# Side-chain chemistry at a minibinder interface with YbeY

This site on endoribonuclease YbeY from Spiroplasma citri asks a binder to satisfy two kinds of chemistry at once. Acidic side chains, which are costly to withdraw from water without a polar partner, lie among aromatic rings and leucines that favor nonpolar cover. Here a minibinder of 67 residues meets that mixed surface. All structures and effects of substitution are computational predictions, not measurements.

Target sequence: MKDDFVIYNETDFYIKPYQDDFNAIFQKIKTLLAITEPLELSLIIVDAQEQLELNQKYRHKDYVADVITFALEEENKIDLFELTGLRSLGDIFICYEKALAQAAEYNHSPRREFAFLFTHGMLHILGYDHQTPADEEKMFNLQRKVLNDLQINRIPIK

Starting binder sequence: FPKPVFRVPAEDGEADEDLIELAIASVARRLRRFGLANEYEAVAEFAPDGASVLVGLRRRTPAERLQ

Predicted complex (target, then binder):
């Protein structure tokens, strides 16, 4: 059974230049973490208004987040797995406007920023964002390794 | 009866309705993506002990599938 990774674009933003990167990151994370089971994941590109609404509704916060993850709980995935043959991870929401603003602020390319946010979101939904400084350092090192292995490095603003 | 895929904590018979809505939408999206929406629907029901709301799948009846 093959993975089922779908990118939904609910905006007028031209996301196509980044689709190969998202697919490569998805596969690279599976390889680095030795995940052999088929996975299901949705990446959803949204604008600032939708991301604000999601953050208000899901996390009860009043700001536009760069990335939001909605994880389907482990013990509940059994029914979906029995019907689909896929481990359903959940949904990752990236705000393209926030990503572009952060790329400019951090002086790196939009390509690098989208790749970073998706890598972060996917590692988080896989359970890597836990509370100790050591766990955060491990997650950050994994993010760096993913981007370096795919040669998605820092580039001056284009 | 539903088979849960997401659990929302409840207190005094109340649960976060916005979170339930997001969970329902997430499950429904998957049912459509995998061609299961004619056979199953996403539902939310209180757990028997009232401590949570369970979001899961319910198999549609034959009458419901004919709509």
């Amino acid at each position: 059974m093959k993975d089922d990774f779908v990118i939904y674009n609910e905006t007028d933003f031209y996301i196509k230049p980044y689709q190969d990167d998202f697919n490569a990151i998805f596969q690279k994370i599976k390889t680095l973490l030795a995940i052999t089971e088929p996975l299901e994941l949705s990446l959803i590109i949204v604008d600032a208004q939708e991301q604000l609404e999601l953050n208000q509704k899901y996390r009860h916060k009043d700001y536009v987040a760069d990335v939001i993850t909605f994880a389907l709980e482990e013990e509940n995935k059994i029914d979906l797995f029995e019907l689909t043959g896929l481990r359903s991870l959940g949904d990752i929401f990236i705000c393209y406007e926030k990503a572009l603003a952060q790329a400019a602020e951090y002086n790196h390319s939009p390509r690098r920023e989208f790749a970073f946010l998706f890598t972060h979101g996917m590692l988080h939904i896989l359970g890597y964002d836990h509370q100790t400084p050591a766990d955060e350092e491990k997650m950050f090192n994994l993010q760096r390794k993913v981007l370096n292995d795919l040669q998605i490095n820092r580039i001056p603003i284009k | 009866f539903p088979k849960p895929v997401f659990r929302v904590p409840a207190e005094d018979g109340e649960a976060d309705e916005d979170l339930i809505e997001l969970a329902i939408a997430s499950v429904a999206r998957r049912l459509r993506r995998f061609g299961l929406a004619n056979e199953y629907e996403a539902v939310a029901e209180f757990a028997p002990d009232g401590a949570s709301v369970l979001v899961g799948l319910r198999r549609r009846t034959p009458a419901e599938r004919l709509q």

Initially, the binder's first helix runs from target Lys57 and Tyr58, past Phe70, to Asp91, Glu40 and Asp4. Its first strand and the preceding loop lie near target Glu75 to Leu80. Each mutant is made from, and compared with, the working design, meaning the best sequence so far.

## Tyr40→Phe

Tyr40→Phe, in the binder's second strand, leaves computed binding about the same and is not retained. Either ring rests against target Leu83, which suggests that the hydroxyl adds little to this nonpolar contact.

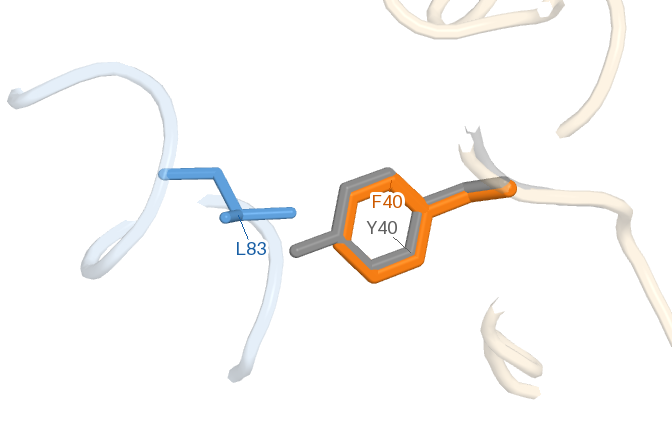
Tyr40→Phe beside target Leu83, with the old side chain in gray, the new one in orange and target residues in blue. In every panel, a dashed line is a polar contact in that particular model; a bond that most other predictions lack is treated as absent in the text.

## Pro4→Ile

Pro4→Ile, in the binder's opening loop, is predicted to be neutral. Isoleucine preserves the packing against target Asn76 and adds a backbone hydrogen bond to target Asp79, while binder Lys3 reaches target Leu83. These extra contacts bring no evident advantage, and proline stays.

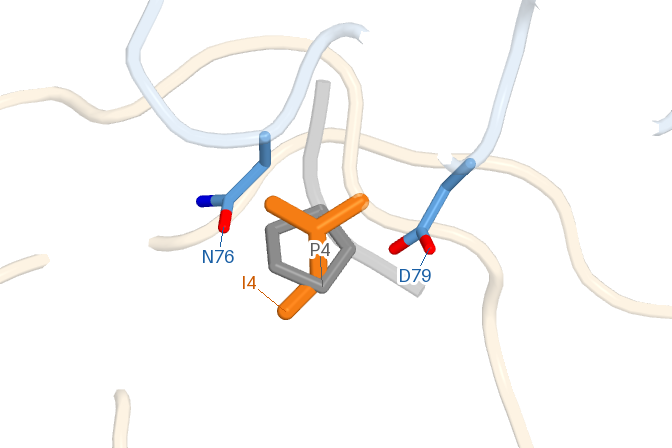
Pro4→Ile with target Asn76 and Asp79.

## Arg7→Gln, Ser26→Asp and Phe34→Trp

Together, Arg7→Gln, Ser26→Asp and Phe34→Trp are predicted to destabilize the complex severely, and they are discarded. In the working design, strand residue Arg7 forms a salt bridge with target Glu75. On the helix, Ser26 meets target Phe70 and hydrogen-bonds to Asp91, while Phe34 lies against target Asp4, Glu40, Thr84 and Leu86.

The mutant cannot be placed reliably on the target. A lost charge pair, repulsion from target Asp91 and crowding by the larger indole are all plausible causes, but they cannot be separated.

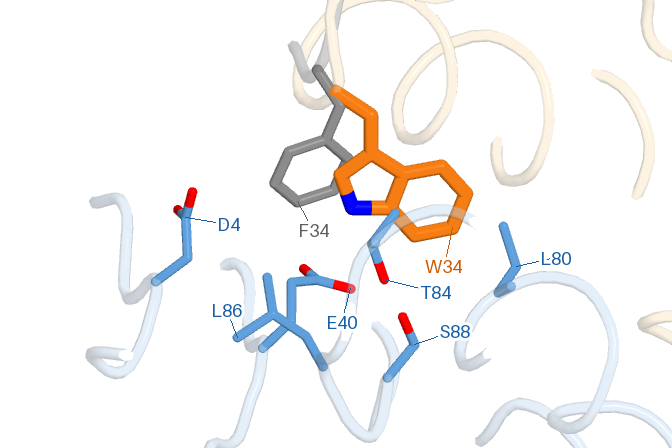
Phe34→Trp, with the mutant laid onto the earlier pose, near target Asp4, Glu40, Thr84 and Leu86.

## Lys3→Leu

With Lys3→Leu in the opening loop, computed binding hardly moves. Lysine lies against target Asp79, whereas leucine only grazes target Leu83; elsewhere, binder Phe6 gains contact with target Leu72. The positive charge appears dispensable, although the working design stays as it is.

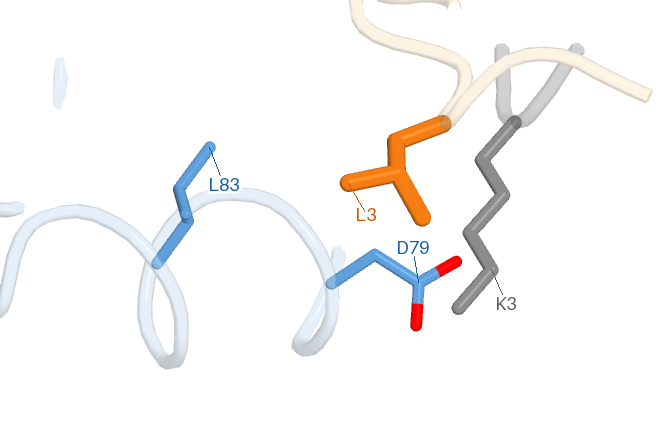
Lys3→Leu with target Asp79 and Leu83.

## Arg33→Ala

The helix substitution Arg33→Ala is predicted to impair binding and is rejected. Arginine forms salt bridges with target Asp4 and Glu40, hydrogen-bonds to target Tyr8 and Ser42, and covers target Val6. A methyl group has neither that reach nor that polarity, which probably explains the loss, although the mutant's binding geometry is uncertain.

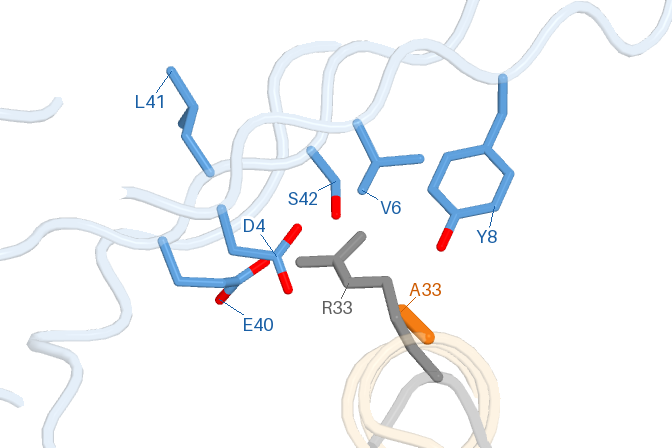
Arg33→Ala among target Asp4, Val6, Tyr8, Glu40 and Ser42.

## Arg30→Ser

Computed binding goes down sharply with Arg30→Ser, one helical turn earlier. Arginine pairs with target Glu40 and Asp91, hydrogen-bonds to the backbone of target Gly90 and leans on target Leu72. No dependable arrangement emerges for the mutant, but a short, neutral serine is unlikely to span these partners. Arginine is kept.

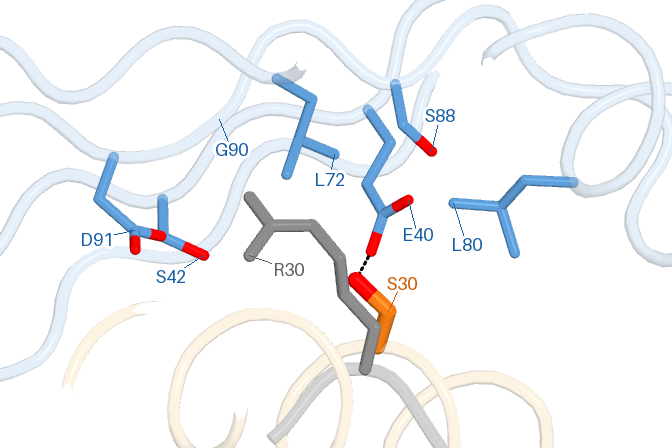
Arg30→Ser among target Glu40, Leu72, Gly90 and Asp91.

## Phe6→Arg

Phe6→Arg, in the first strand, roughly matches the working design in silico and is not adopted. Arginine maintains the contact with target Phe70, reaches target Glu74 and hydrogen-bonds to the backbone of target Ala71. Binder Leu57 also meets target Leu80, but binder Glu21 loses its salt bridge to target Lys57. The gains and losses may cancel.

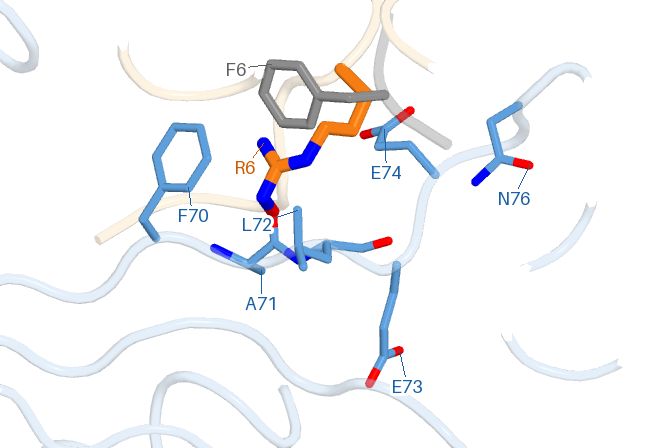
Phe6→Arg with target Phe70, Ala71 and Glu74.

## Lys3→Arg

Lys3→Arg makes no appreciable difference to predicted binding and is set aside. Both side chains are long and cationic, and both lie against target Asp79, so the guanidinium seems to offer this loop nothing new.

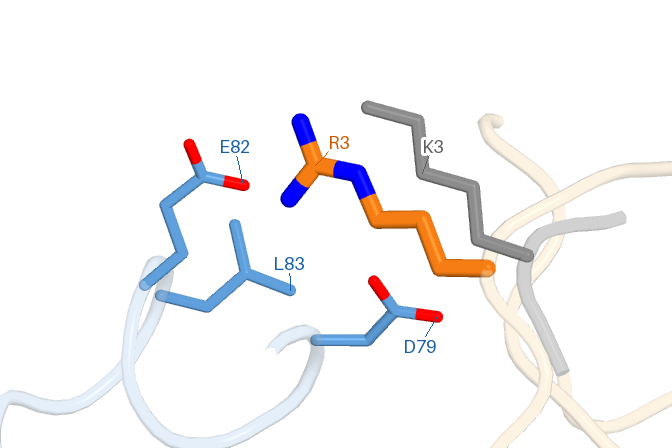
Lys3→Arg near target Asp79, Glu82 and Leu83.

## Lys3→Ala

Lys3→Ala is predicted to improve binding and enters the working design. Alanine gives up the contact with target Asp79 and finds no consistent partner. On the helix, binder Asp18 gains target Tyr58, while binder Leu19 moves from that ring to target Phe70. These contacts do not clearly explain the gain, and neither does charge removal alone, since leucine brought no benefit.

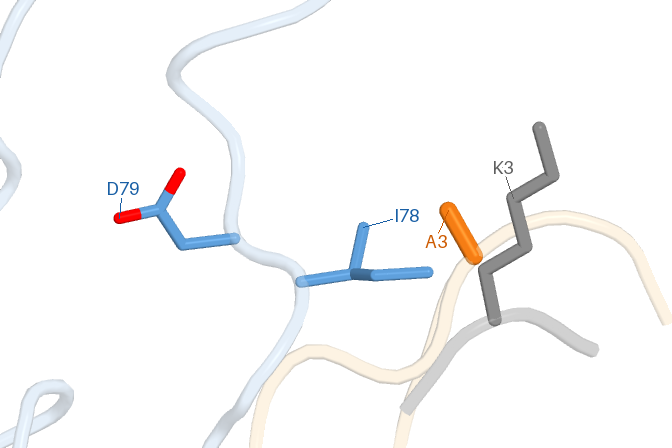
Lys3→Ala near target Ile78 and Asp79.

## Leu19→His, Ala28→Asp and Pro48→Glu

Computed binding goes up markedly with Leu19→His, Ala28→Asp and Pro48→Glu, and all three are carried forward. Where leucine touched target Phe70, His19 packs against target Tyr58 and hydrogen-bonds to its backbone, a dual role suited to a polar ring. Neither helix position 28 nor loop position 48 holds a lasting target contact, before or after.

Binder Val5 gains a main-chain hydrogen bond with target Glu75 and contact with Asp79, and binder Pro4 settles against Glu75. Binder Phe6 and Asp18 leave target Phe70 and Tyr58, respectively. The histidine and the closer strand pairing may both contribute, but no mutant isolates the substitution responsible.

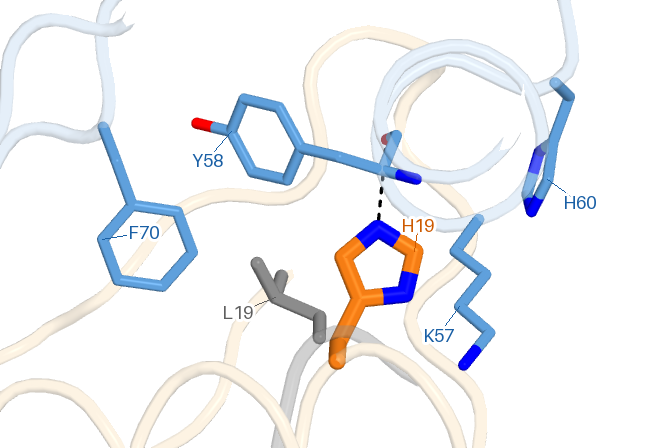
Leu19→His with target Lys57, Tyr58, His60 and Phe70.

## Pro9→Ala

Pro9→Ala, in the first strand, is predicted to stabilize the complex and is retained. Alanine keeps the backbone hydrogen bond to target Tyr58 and loses proline's packing against target Glu73, so the contacts alone do not account for the result. Removing the ring constraint may let the strand adopt a more favorable geometry.

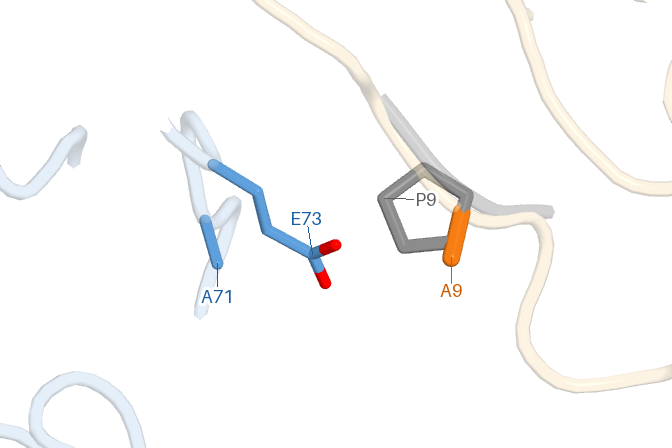
Pro9→Ala near target Ala71 and Glu73.

## Ser26→Ile

The helix mutant Ser26→Ile underperforms in silico and is dropped. Isoleucine touches target Phe70, Leu72 and Asp91, but cannot reproduce serine's hydrogen bond to Asp91. Covering a carboxylate with hydrocarbon is probably costly, and the added bulk may disturb the fit. Binder Arg7, Val8 and Leu22 lose packing against target Glu75, Phe70 and Lys57, respectively, although binder Glu21 regains its salt bridge to Lys57.

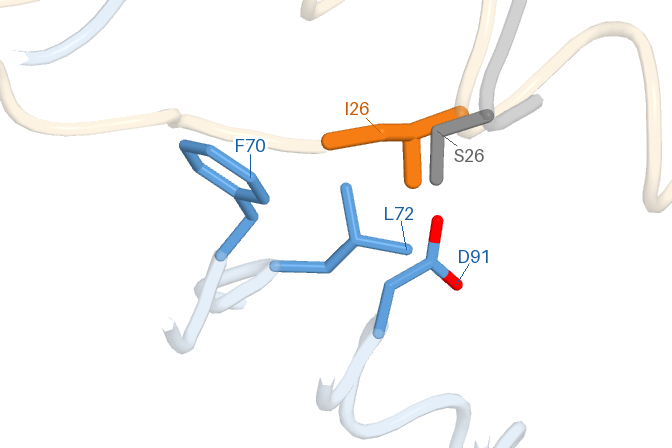
Ser26→Ile with target Phe70, Leu72 and Asp91.

## Arg30→His

Arg30→His is predicted to impair binding greatly, so arginine stays. Histidine still hydrogen-bonds to target Glu40 and Asp91, but the salt bridges disappear, as do the contacts with target Leu72 and Gly90. Binder Ala9 also loses its bond to target Tyr58. Taken with the serine mutant, this suggests that polarity is insufficient here without arginine's charge and length.

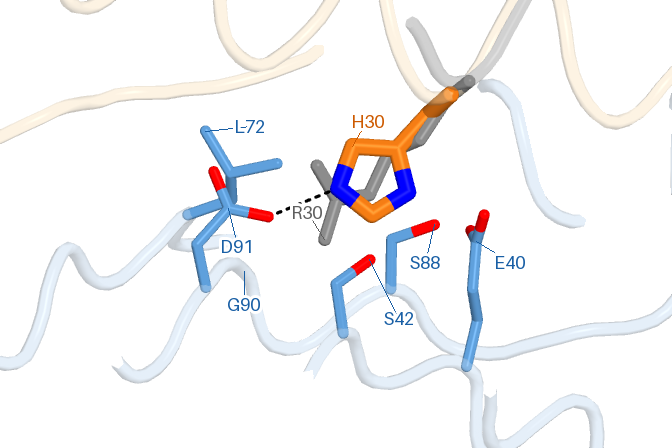
Arg30→His among target Glu40, Leu72, Gly90 and Asp91.

## Ala3→His

Ala3→His leaves predicted stability essentially unchanged and is not kept. Alanine by now brushes target Asn76, and histidine makes only glancing contact with target Asn76 and Asp79. The bond from binder Ala9 to target Tyr58 is lost here too, so its absence probably does not explain the Arg30→His result.

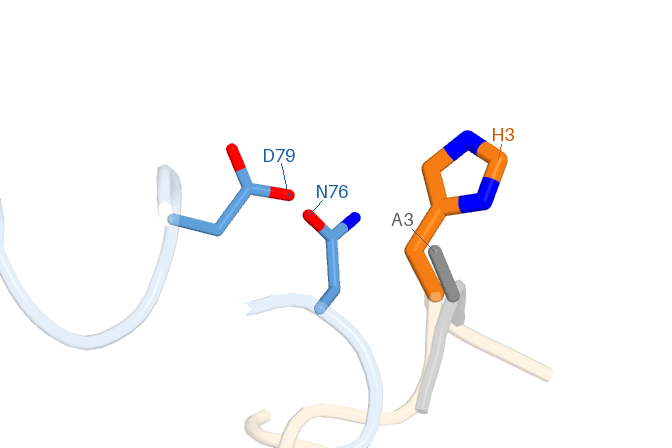
Ala3→His near target Asn76 and Asp79.

## Arg7→His, Asp12→Glu and Asp16→Glu

The mutant combining Arg7→His, Asp12→Glu and Asp16→Glu underperforms by a wide margin in silico and is rejected. Arg7 had paired its backbone with that of target Glu73 and its charge with target Glu75; histidine merely skims target Tyr58 and Thr69. Both loop aspartates had hydrogen-bonded to target His60, whereas the longer glutamates find no stable partner despite their identical charge.

The binder shifts, bringing its Ala23 onto target Phe70 while its Pro4 and Val5 lose target Glu75 and its Phe6 loses target Leu72. Replacing Arg7 has twice accompanied a large predicted loss, but always alongside other substitutions.

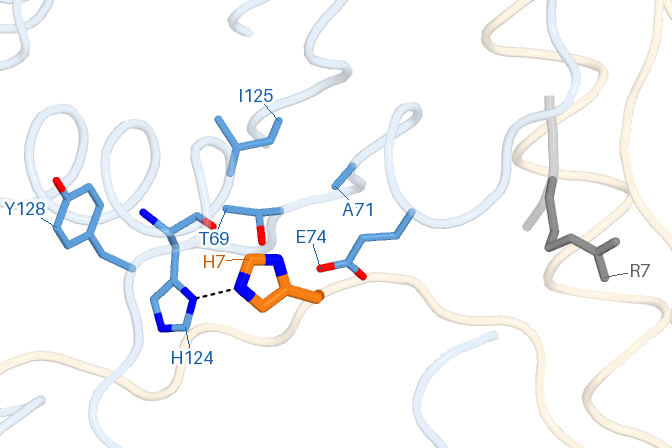
Arg7→His, with the old binder laid onto the new pose, near target Thr69, Ala71, Glu74 and His124.

## Glu11→Gln

Computed binding holds steady with the loop substitution Glu11→Gln, which is not carried forward. Glutamine still lies against target Tyr58 and Arg59, exchanging a salt bridge to Arg59 for a hydrogen bond to Tyr58. Binder Ala9 loses its own bond to Tyr58, while binder Leu22 and Arg33 gain packing against target Leu54 and Asp4, respectively. The charge pair thus appears replaceable.

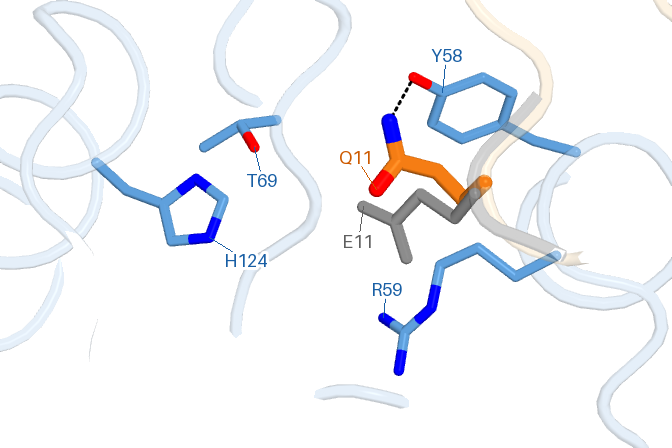
Glu11→Gln with target Tyr58 and Arg59.

## Phe6→Ser, Val8→Glu and Asp12→Lys

Phe6→Ser, Val8→Glu and Asp12→Lys are jointly predicted to destabilize the complex strongly, and none is kept. Beforehand, Phe6 covers target Leu72, Leu80 and Ser88, Val8 rests on target Phe70, and Asp12 bonds to target His60. In the repositioned mutant, Ser6 and Lys12 scarcely reach target Asp66 and Glu75, respectively, while Glu8 forms a salt bridge with target Arg59 and hydrogen bonds with target Tyr63 and Thr69.

Binder Val5 and Arg7 lose their backbone pairing with target Glu75 and Glu73. The new polar contacts apparently cannot repay the loss of this pairing and of nonpolar cover, though no single substitution can be blamed.

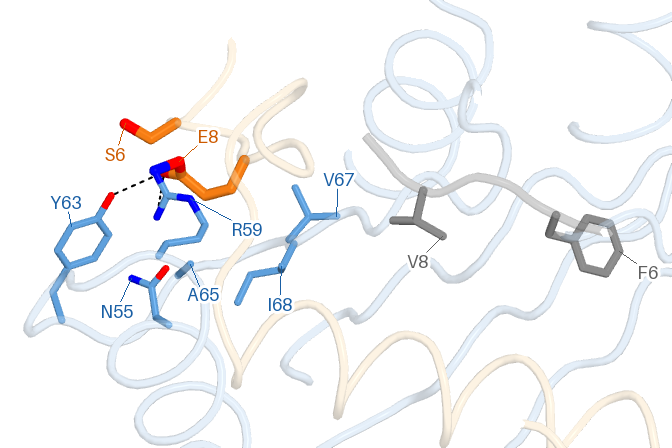
Val8→Glu and Phe6→Ser, with the old binder laid onto the new pose, near target Arg59, Tyr63 and Ile68.

## Leu36→Phe

Leu36→Phe, in the loop after the helix, performs on a par with the working design in silico, and leucine remains. Both side chains contact target Leu83, which seems to accept aliphatic and aromatic partners alike.

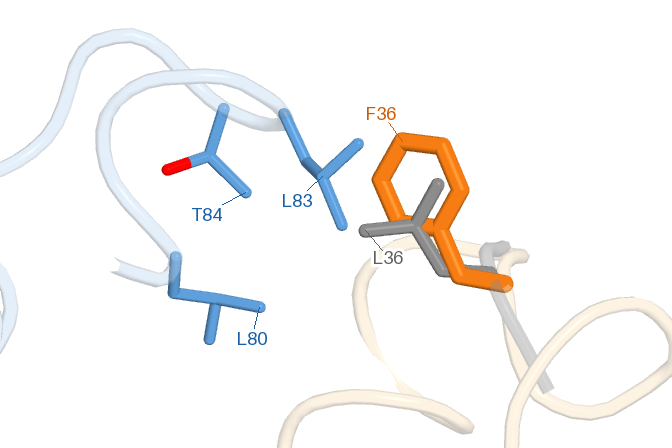
Leu36→Phe near target Leu80, Leu83 and Thr84.

## The resulting design and the preferences of the site

The best design carries Lys3→Ala, Pro9→Ala, Leu19→His, Ala28→Asp and Pro48→Glu. It far outperforms the starting binder in silico, and its interface is predicted with confidence.

Final binder sequence: FPAPVFRVAAEDGEADEDHIELAIASVDRRLRRFGLANEYEAVAEFAEDGASVLVGLRRRTPAERLQ

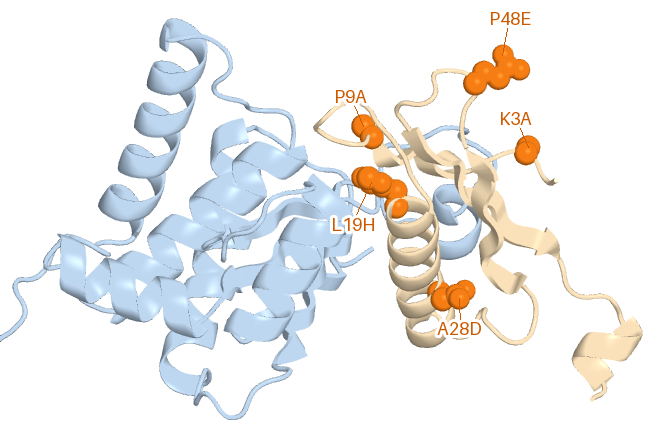
The final complex, with the target in pale blue, the binder in pale orange and side chains that differ from the start as orange spheres.

The predictions most clearly favor long, cationic side chains where the helix faces the target's acidic strands: Arg30 between target Glu40 and Asp91, and Arg33 toward target Asp4. Nearby, binder position 26 does better with a small hydrogen-bond donor for target Asp91 than with a branched hydrocarbon.

They also favor a first strand whose backbone pairs with target Glu73 and Glu75, with alanine preferred to proline at binder position 9 and to lysine at position 3. Support is less direct, coming from combined substitutions, for cationic Arg7 beside target Glu75, nonpolar Val8 on target Phe70, Phe34 against target Leu86, the polar ring of His19 at target Tyr58, and short acidic residues at positions 12 and 16 facing target His60. Binder positions 4, 6, 11, 36 and 40 tolerate the single substitutions tried.

The predictions argue against shortening Arg30 or Arg33, covering target Asp91 with nonpolar bulk, or trading the strand's backbone pairing for new side-chain contacts.